# Side-chain replacements in a minibinder against a pyridoxamine 5'-phosphate oxidase domain protein

The target is a pyridoxamine 5'-phosphate oxidase N-terminal domain-containing protein from Actinomycetota, and the sequence used may represent one domain of it. Its binding site spans strands, helices and loops, and combines hydrophobic side chains with several arginines.

Target sequence: MTDSAPSPSTVGGLLIRRLTGLDEQVCRLLRDRNVCTVCTTAPDGSIHALPVWVDTDGREVVLNSVRGRAWVRNAERTGRITCNVVNLANPYEFVEIRGRVSAPTRDGADEHINEMARKYIGADEYPWMDPQQPRVVLRVTPEKVVHMYPGDPELEGS

Starting minibinder, 63 residues: MKTYEEKSLEVMKEFKKILKNEKDPEKAREATEALLAEYDFTPNEKLRVVQNMIVVAAENEGI

Structure prediction before any mutation:
């Protein structure tokens, strides 16, 4: 697809796509070992933001935490999260995902944080599991997605 | 001889001990820098490890 206003650059022209869901390129960013900044609205109206591990099932953004954390409470109260992921391998590329967030669930949460520990730090299981702080999963259904990335019309790779 | 994954896991476990045992932020930073220097990470590997350190540090603070 040719964009409507291409920037003629042999290297590093920045392009922007706007989507309403996750496509293959966005899913790659979420599945790679990139850290996600989650942003939620606090009760006083301010924005709470922090880095978390992230993945996706191809349709939703999948996050893991402990019930009672501020961002989890904010997400429960507002039903909304914004996620920002910068590509560590190419920091000119990022995605912002605005969406609706599910209620936190225990379903599959221990298995999921184990999967995240394998993905990010090479552990067979999450090393710091705490029975007094049970894990929860939150799922974000995308509504608005902004993907910025460098153009590479020659596909030279590397 | 260790893979990136093996080195990363070792570093992350030691980093968590630093966070638990060292309350002074500047001394914790110095210990963390010394820890990273013990390993032969490429620049990209170091960036990835540091990002994971940030995630673990936020979890450690209950944020």
């Amino acid at each position: 697809m040719t964009d409507s206003a291409p920037s003629p650059s042999t290297v590093g022209g920045l392009l922007i796509r706007r989507l309403t869901g996750l496509d293959e390129q966005v899913c790659r960013l979420l599945r790679d070992r990139n850290v996600c900044t989650v942003c939620t609205t606090a009760p006083d109206g301010s924005i709470h933001a922090l880095p978390v591990w992230v993945d996706t099932d191809g349709r939703e953004v999948v996050l893991n935490s402990v019930r009672g954390r501020a961002w989890v409470r904010n997400a429960e109260r507002t039903g909304r999260i914004t996620c920002n992921v910068v590509n560590l391998a190419n920091p000119y590329e990022f995605v912002e995902i605005r969406g609706r967030v599910s209620a936190p669930t225990r379903d599959g949460a221990d298995e999921h944080i184990n999967e995240m520990a394998r993905k990010y730090i090479g552990a067979d299981e999450y090393p710091w599991m705490d029975p007094q702080q049970p894990r929860v999963v939150l799922r974000v259904t995308p509504e608005k997605v902004v993907h910025m990335y460098p153009g590479d019309p020659e596909l030279e790779g590397s | 001889m260790k893979t990136y994954e093996e080195k990363s896991l070792e570093v992350m476990k030691e980093f968590k001990k630093i966070l638990k045992n060292e309350k002074d932020p500047e001394k914790a930073r110095e210990a963390t820098e010394a820890l990273l220097a013990e390993y032969d990470f490429t620049p990209n590997e170091k960036l990835r490890v540091v990002q994971n350190m940030i995630v673990v540090a936020a979890e450690n603070e209950g944020i």

In the starting design, binder helix 3 lies across target Val35, Pro51, Val52, Trp53 and Leu88. Binder helix 1 meets target Ile121, Ala123 and Trp128 and forms a salt bridge with target Arg33, while the binder's last residue rests on target Leu50. All structures and effects on binding described here are predicted by computation, and none has been measured experimentally. Each candidate is made from the best design so far and compared with it.

## Helix 3 and the C-terminus

Candidate 1 combines Arg48Tyr with Ile63Tyr and ranks better. In helix 3, binder Arg48 hydrogen-bonds to the backbone of target Arg33 and touches target Leu88, but it also brings like charges together. Tyr48 gives up the hydrogen bond and lies against those same residues without the repulsion. In the terminal loop, binder Tyr63 keeps the contact with target Leu50 and reaches target His48. Either change could account for the gain, and both are carried forward.

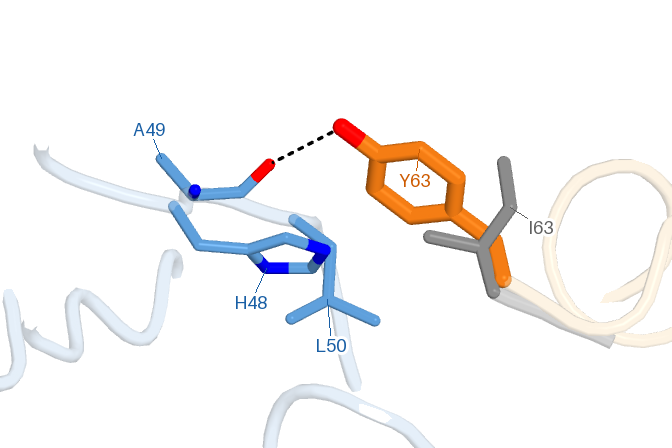
Ile63Tyr beside target His48, Ala49 and Leu50, with the old side chain in gray, the new one in orange and target residues in blue. Dashes in these pictures mark polar contacts in a single prediction; the text follows the consensus of the predictions, so the two can differ.

Candidate 2, with Asn52Asp and Tyr63Leu, ranks about the same. Binder Asp52 preserves the hydrogen bond to target Trp53 but loses the one to the backbone of target Tyr120, presumably because a carboxylate lacks the amide's donor group. Binder Leu63 trades packing against target His48 and Leu50 for a hydrogen bond from its own backbone to target Arg69. The pair appears tolerated, but neither replacement is kept.

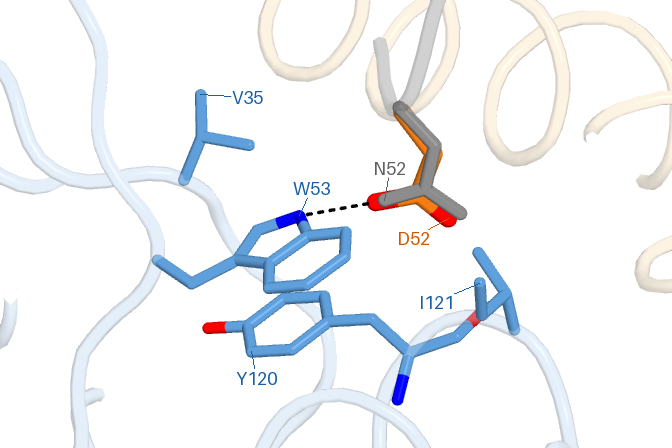
Asn52Asp among target Val35, Trp53, Tyr120 and Ile121.

## The hydrophobic faces of helices 1 and 3

Candidate 3 carries Lys16Met alone, which is expected to enhance affinity. Both side chains reach from binder helix 1 to target Trp128, but methionine offers the indole ring a flexible, uncharged partner that is probably easier to shield from water. Elsewhere, binder Val56 and Glu59 gain contacts with target Trp53 and Val66, respectively, while binder Ile54 loosens from target Pro51. Met16 joins the best design so far.

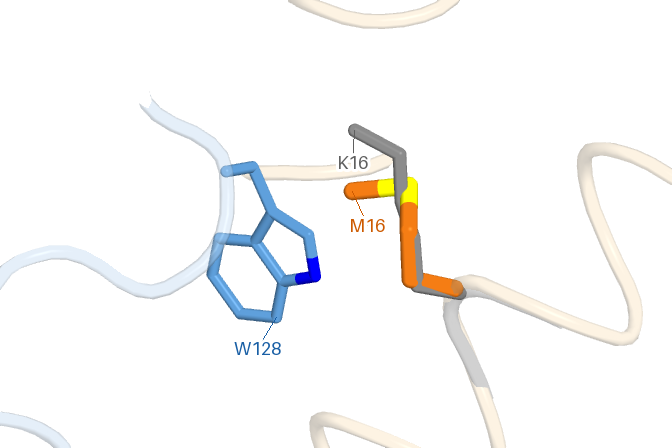
Lys16Met next to target Trp128.

In candidate 4, Val55Ile and Tyr63Val are predicted to impair binding severely. Binder Ile55 meets target Val35, Pro51, Val52 and Trp53 just as valine does, so the extra carbon finds no new partner and may crowd a snug site. Binder Val63 only grazes the target and lacks the backbone hydrogen bond to target Arg69 that Tyr63 now makes. Binder Glu59 also shifts, losing target Val66 and Tyr126 while gaining a salt bridge with target Arg69. The effects of the two replacements cannot be separated, and both are dropped.

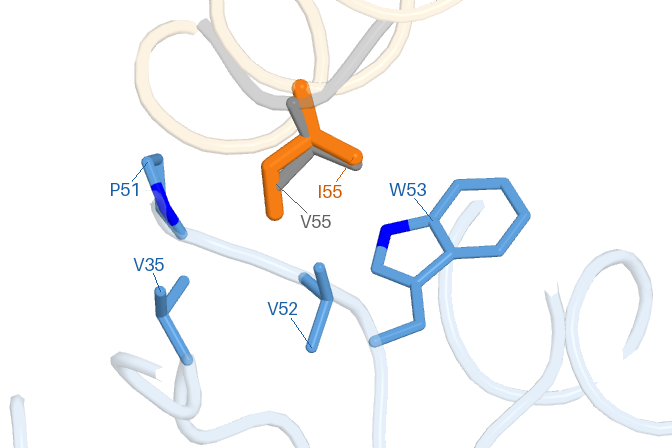
Val55Ile against target Val35, Pro51, Val52 and Trp53.

Candidate 5 introduces Met12Ala, and the predicted effect is negative. This helix 1 position touches target Ile121 and Trp128 with either side chain, but a methyl group probably fills the space between them less completely. Other contacts rearrange, including the loss of that between binder Val56 and target Trp53. Met12 stays.

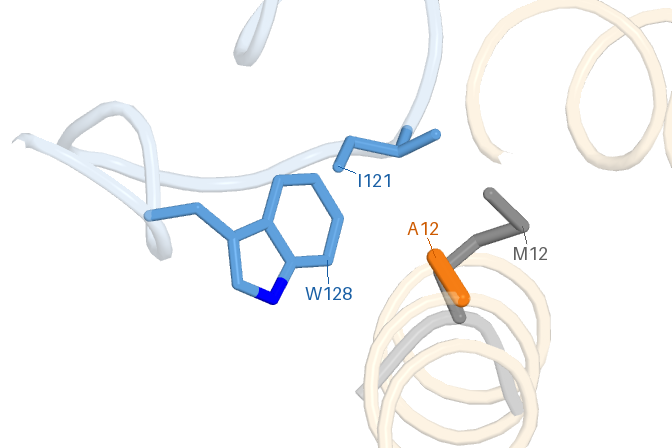
Met12Ala with target Ile121 and Trp128.

Candidate 6 pairs Gln51Ala with Tyr63Lys and ranks worse. Binder Gln51 rests against target Val35, which alanine scarcely reaches. Binder Lys63 loses the backbone hydrogen bond to target Arg69 and places a positive charge near that arginine, a plausible liability. New contacts from binder Ile54 and Ala58 to target Pro51 apparently do not compensate, and the pair is discarded.

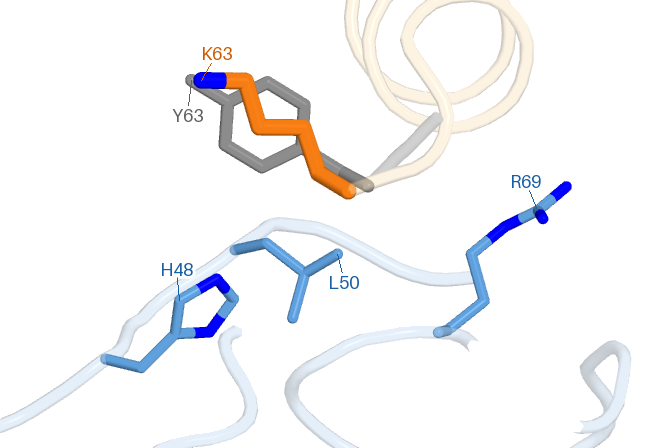
Tyr63Lys near target His48, Leu50 and Arg69.

## Around target Arg33 and Pro51

For candidate 7, Glu5Asp is predicted to be harmless but of no clear benefit. The shorter acid in binder helix 1 maintains the salt bridge with target Arg33 and adds a contact with target Gly122, while binder Val56 loses target Trp53. The best design so far is unchanged.

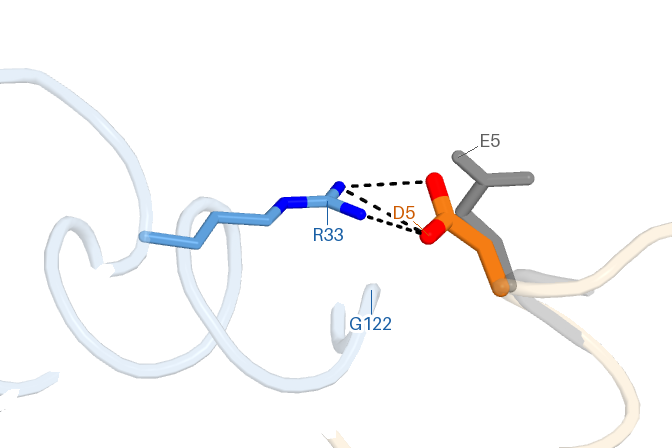
Glu5Asp beside target Arg33 and Gly122.

Candidate 8 combines Glu5Asp with Ile54Arg and is predicted to improve binding. Binder Asp5 behaves as in candidate 7, where it is neutral, so the gain points to Arg54, alone or together with Asp5. The contacts do not explain it, since binder Arg54, like isoleucine, only skims target Pro51. A charged side chain may simply suit a helix position that the target hardly covers. Both replacements are carried forward.

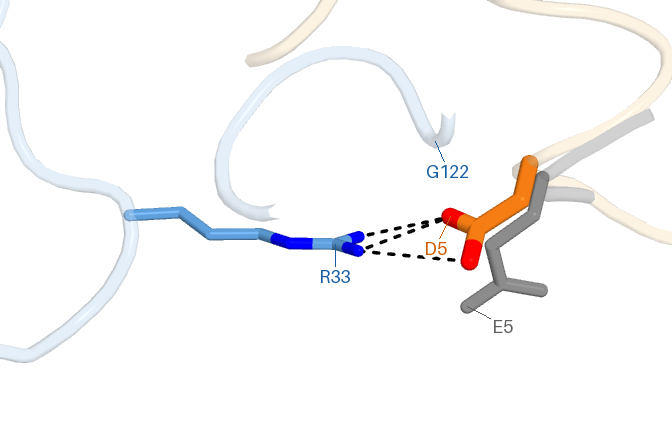
Glu5Asp in candidate 8, with target Arg33 and Gly122.

Candidate 9 makes Arg54Tyr and Ala58Val, which together are expected to reduce affinity. Binder Tyr54 remains at the fringe of target Pro51, and binder Val58 adds target Leu50 to alanine's contact with Pro51. The added packing brings no net benefit, perhaps because the arginine is lost or because β-branched valine suits a helix less well than alanine. Neither is retained.

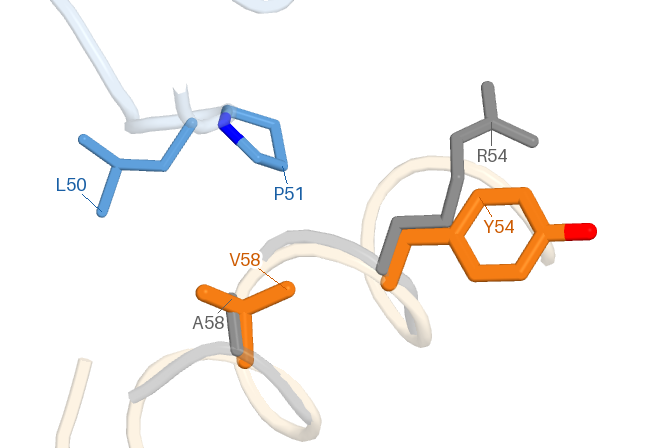
Ala58Val and Arg54Tyr alongside target Leu50 and Pro51.

## Aromatic packing and the hydrogen bonds of helix 3

Candidate 10, carrying Met16Leu and Tyr48Phe, ranks far worse. Binder Leu16 still touches target Trp128, and binder Phe48 still lies against target Arg33 and Leu88. Binder Glu59 loses target Val66, but the contacts offer little explanation for so large a drop. Methionine's flexibility, tyrosine's hydroxyl or both may matter, and Met16 and Tyr48 remain.

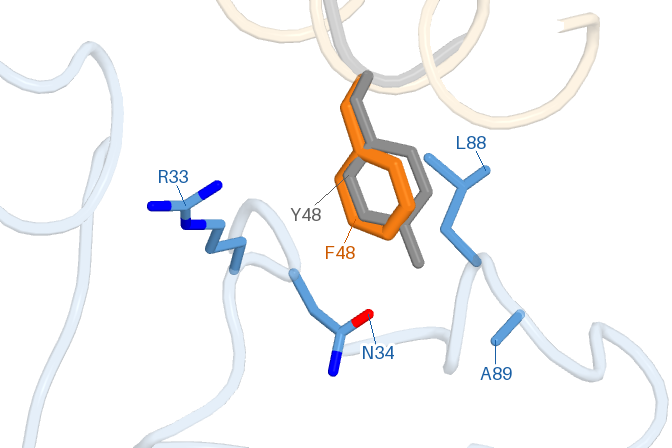
Tyr48Phe among target Arg33, Asn34, Leu88 and Ala89.

Gln51Ser and Ala58Tyr, in candidate 11, are predicted to be harmful. In the best design so far, binder Gln51 hydrogen-bonds to the backbone of target Arg33 and Val35. Serine, probably too short for those bonds, keeps only the packing against Val35, and binder positions 47 and 51 both lose target Leu88. Binder Tyr58 reaches target Leu50, so extra bulk there again accompanies a poorer result, though never in isolation. The pair is set aside.

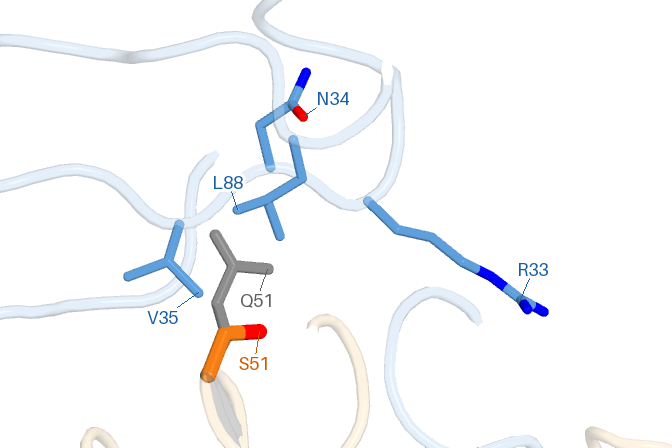
Gln51Ser with target Arg33, Asn34, Val35 and Leu88.

Candidate 12 contains Asn52Ser and Tyr63Glu, and its predicted effect is negative. Binder Ser52 still hydrogen-bonds to target Trp53 but no longer engages the target's Tyr120 backbone or Ile121. Binder Glu63 exchanges its contacts with target Leu50 and Arg69 for a hydrogen bond to target His48. Binder Gln51 also loses its bond to the target Val35 backbone, suggesting that helix 3 sits less securely. Neither replacement is adopted.

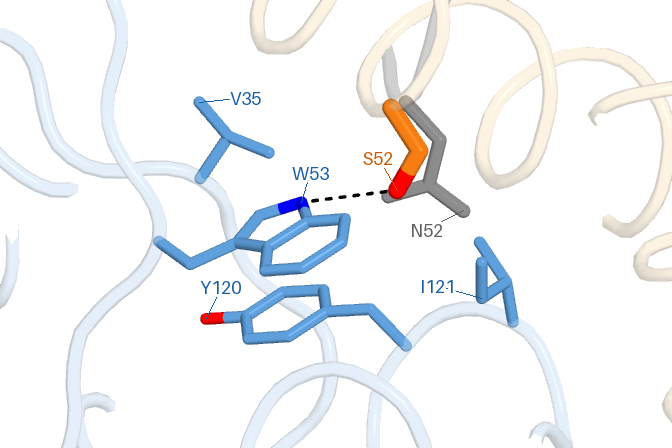
Asn52Ser near target Val35, Trp53, Tyr120 and Ile121.

With Leu9Phe and Asn52Tyr, candidate 13 is expected to reduce affinity sharply. In helix 1, binder Phe9 keeps leucine's partners, target Ile121 and Ala123. Binder Tyr52 leans on target Val35 and Tyr120 but forfeits asparagine's hydrogen bonds, and contacts with target Gly122 and Pro127 disappear elsewhere. A bulky ring at a compact polar site is a likely cause, although Phe9 may contribute. Both are dropped.

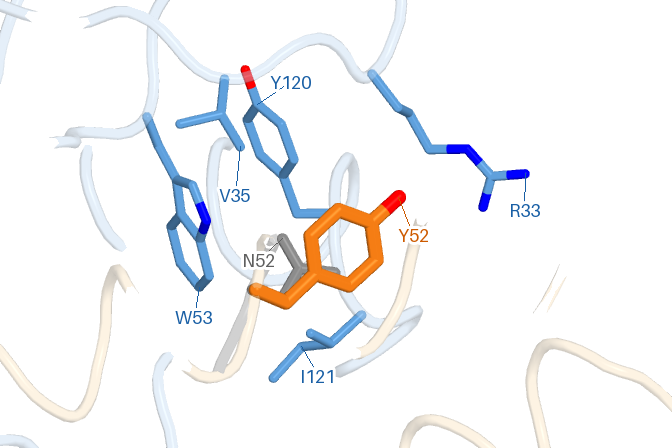
Asn52Tyr amid target Arg33, Val35, Trp53, Tyr120 and Ile121.

## Around target Trp128 and Trp53

Candidate 14 alters helix 1 with Met12Trp and Lys13Ile and ranks far worse. Binder Trp12 touches target Ile121 and Trp128 as methionine does, but its rigid ring may fit poorly between them. Binder Ile13 loses lysine's contact with target Pro127 and only brushes target Trp128. Taken with candidate 5, this is consistent with a preference for intermediate size at position 12. Met12 and Lys13 are retained.

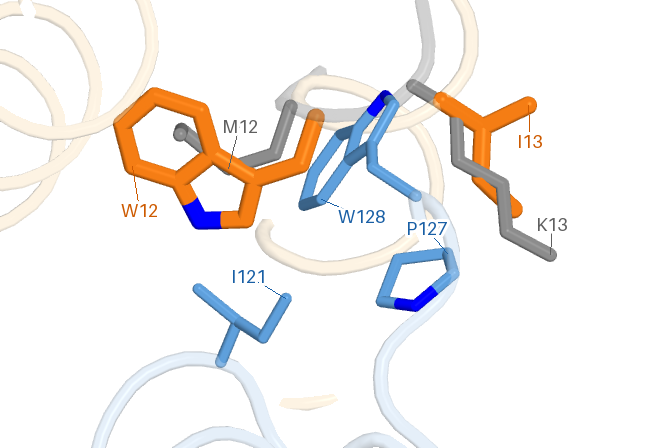
Met12Trp and Lys13Ile facing target Ile121, Pro127 and Trp128.

The predicted effect of Asn52Val and Val55Leu, in candidate 15, is strongly negative. No reliable bound arrangement emerges, so new contacts cannot be assigned. Valine cannot reproduce the side-chain hydrogen bonds of binder Asn52 to target Trp53 and Tyr120, and leucine may be too long for the site that binder Val55 occupies on the target's strands. The candidate is not taken further.

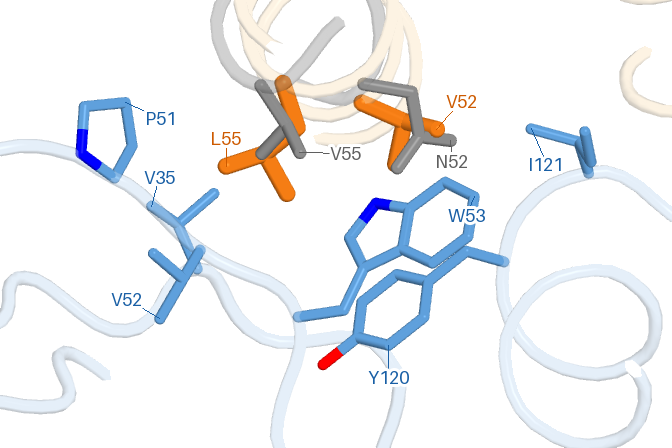
Val55Leu and Asn52Val with target Val35, Pro51, Val52, Trp53, Tyr120 and Ile121.

## The target loops bearing Arg33 and Leu88

Candidate 16 combines Leu47Ser with Gln51Ala and ranks about level with the best design so far. Binder Ser47 lacks leucine's contact with target Leu88. Binder Ala51 still touches target Val35 but loses target Leu88 and the hydrogen bonds to the target backbone. The contacts do not explain this tolerance, which cautions against attributing the results of candidates 6 and 11 to position 51 alone. Neither replacement is kept.

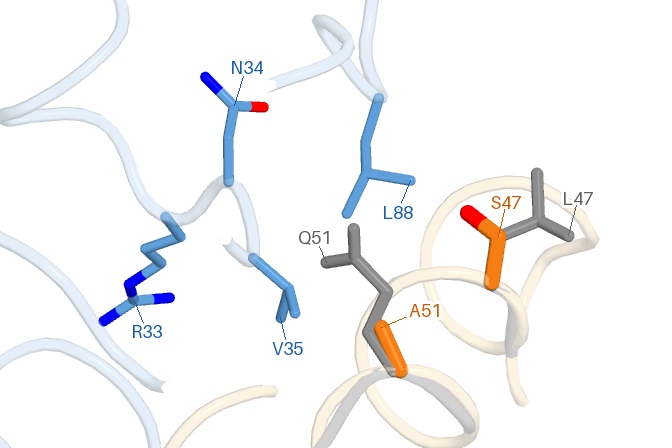
Gln51Ala and Leu47Ser beside target Arg33, Asn34, Val35 and Leu88.

Candidate 17 restores two starting residues through Asp5Glu and Tyr48Arg, and is predicted to impair binding. Binder Glu5 keeps the salt bridge with target Arg33 but leaves target Gly122. Binder Arg48 regains its hydrogen bond to the target Arg33 backbone, while binder Gln51 loses its bond to target Val35. Because the two acids rank alike in candidate 7, returning a positive charge to the vicinity of target Arg33 is the likelier cause. Asp5 and Tyr48 stay.

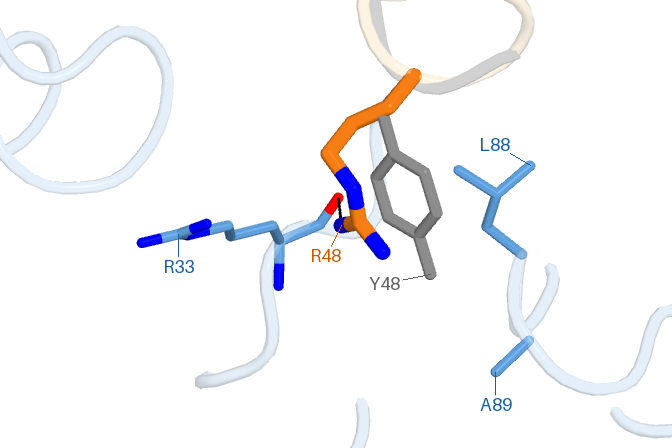
Tyr48Arg next to target Arg33, Leu88 and Ala89.

## The whole interface

The best design overall is candidate 8, which carries Glu5Asp, Lys16Met, Arg48Tyr, Ile54Arg and Ile63Tyr. It ranks far better than the starting design, and its interface is predicted with confidence.

Final sequence: MKTYDEKSLEVMKEFMKILKNEKDPEKAREATEALLAEYDFTPNEKLYVVQNMRVVAAENEGY

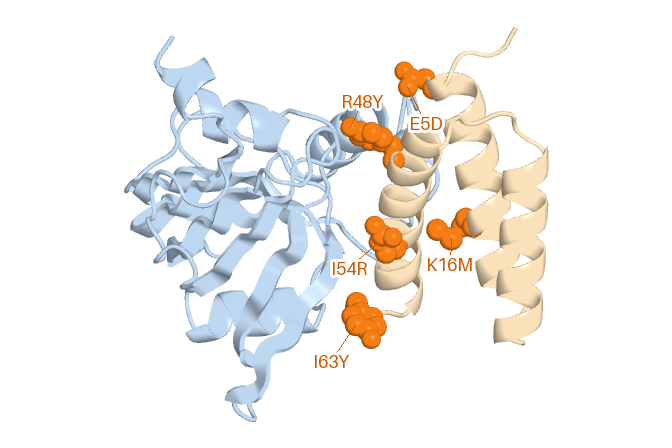
The final complex, with the target in pale blue, the binder in pale orange and side chains that differ from the start as orange spheres.

The predictions favor compact residues at the center of binder helix 3: valine at 55 against target Val35, Pro51, Val52 and Trp53, and a small hydrogen-bonding side chain at 52. Asparagine there links target Trp53 and the Tyr120 backbone, and aspartate appears tolerated. Farther along, binder Glu59 engages target Tyr126 and Arg135, although it is never varied. On helix 1, the predictions favor flexible, nonpolar methionines at 12 and 16 against the target's Ile121 and Trp128 patch. Target Arg33 is best matched by an acid at binder position 5 and tyrosine at 48. At the margins, the preferred binder has Arg54, Ala58 and Tyr63, while its positions 47 and 51 can accept some smaller residues.

The predictions disfavor alanine at binder position 12, lysine at 16 and, probably, a positive charge at 48. Larger side chains at 12, 52, 55 and 58 also look best avoided, though that evidence comes only from paired replacements. Even the conservative combination of leucine at 16 and phenylalanine at 48 is predicted to be very harmful, so keeping the same contact partners does not ensure the same expected affinity.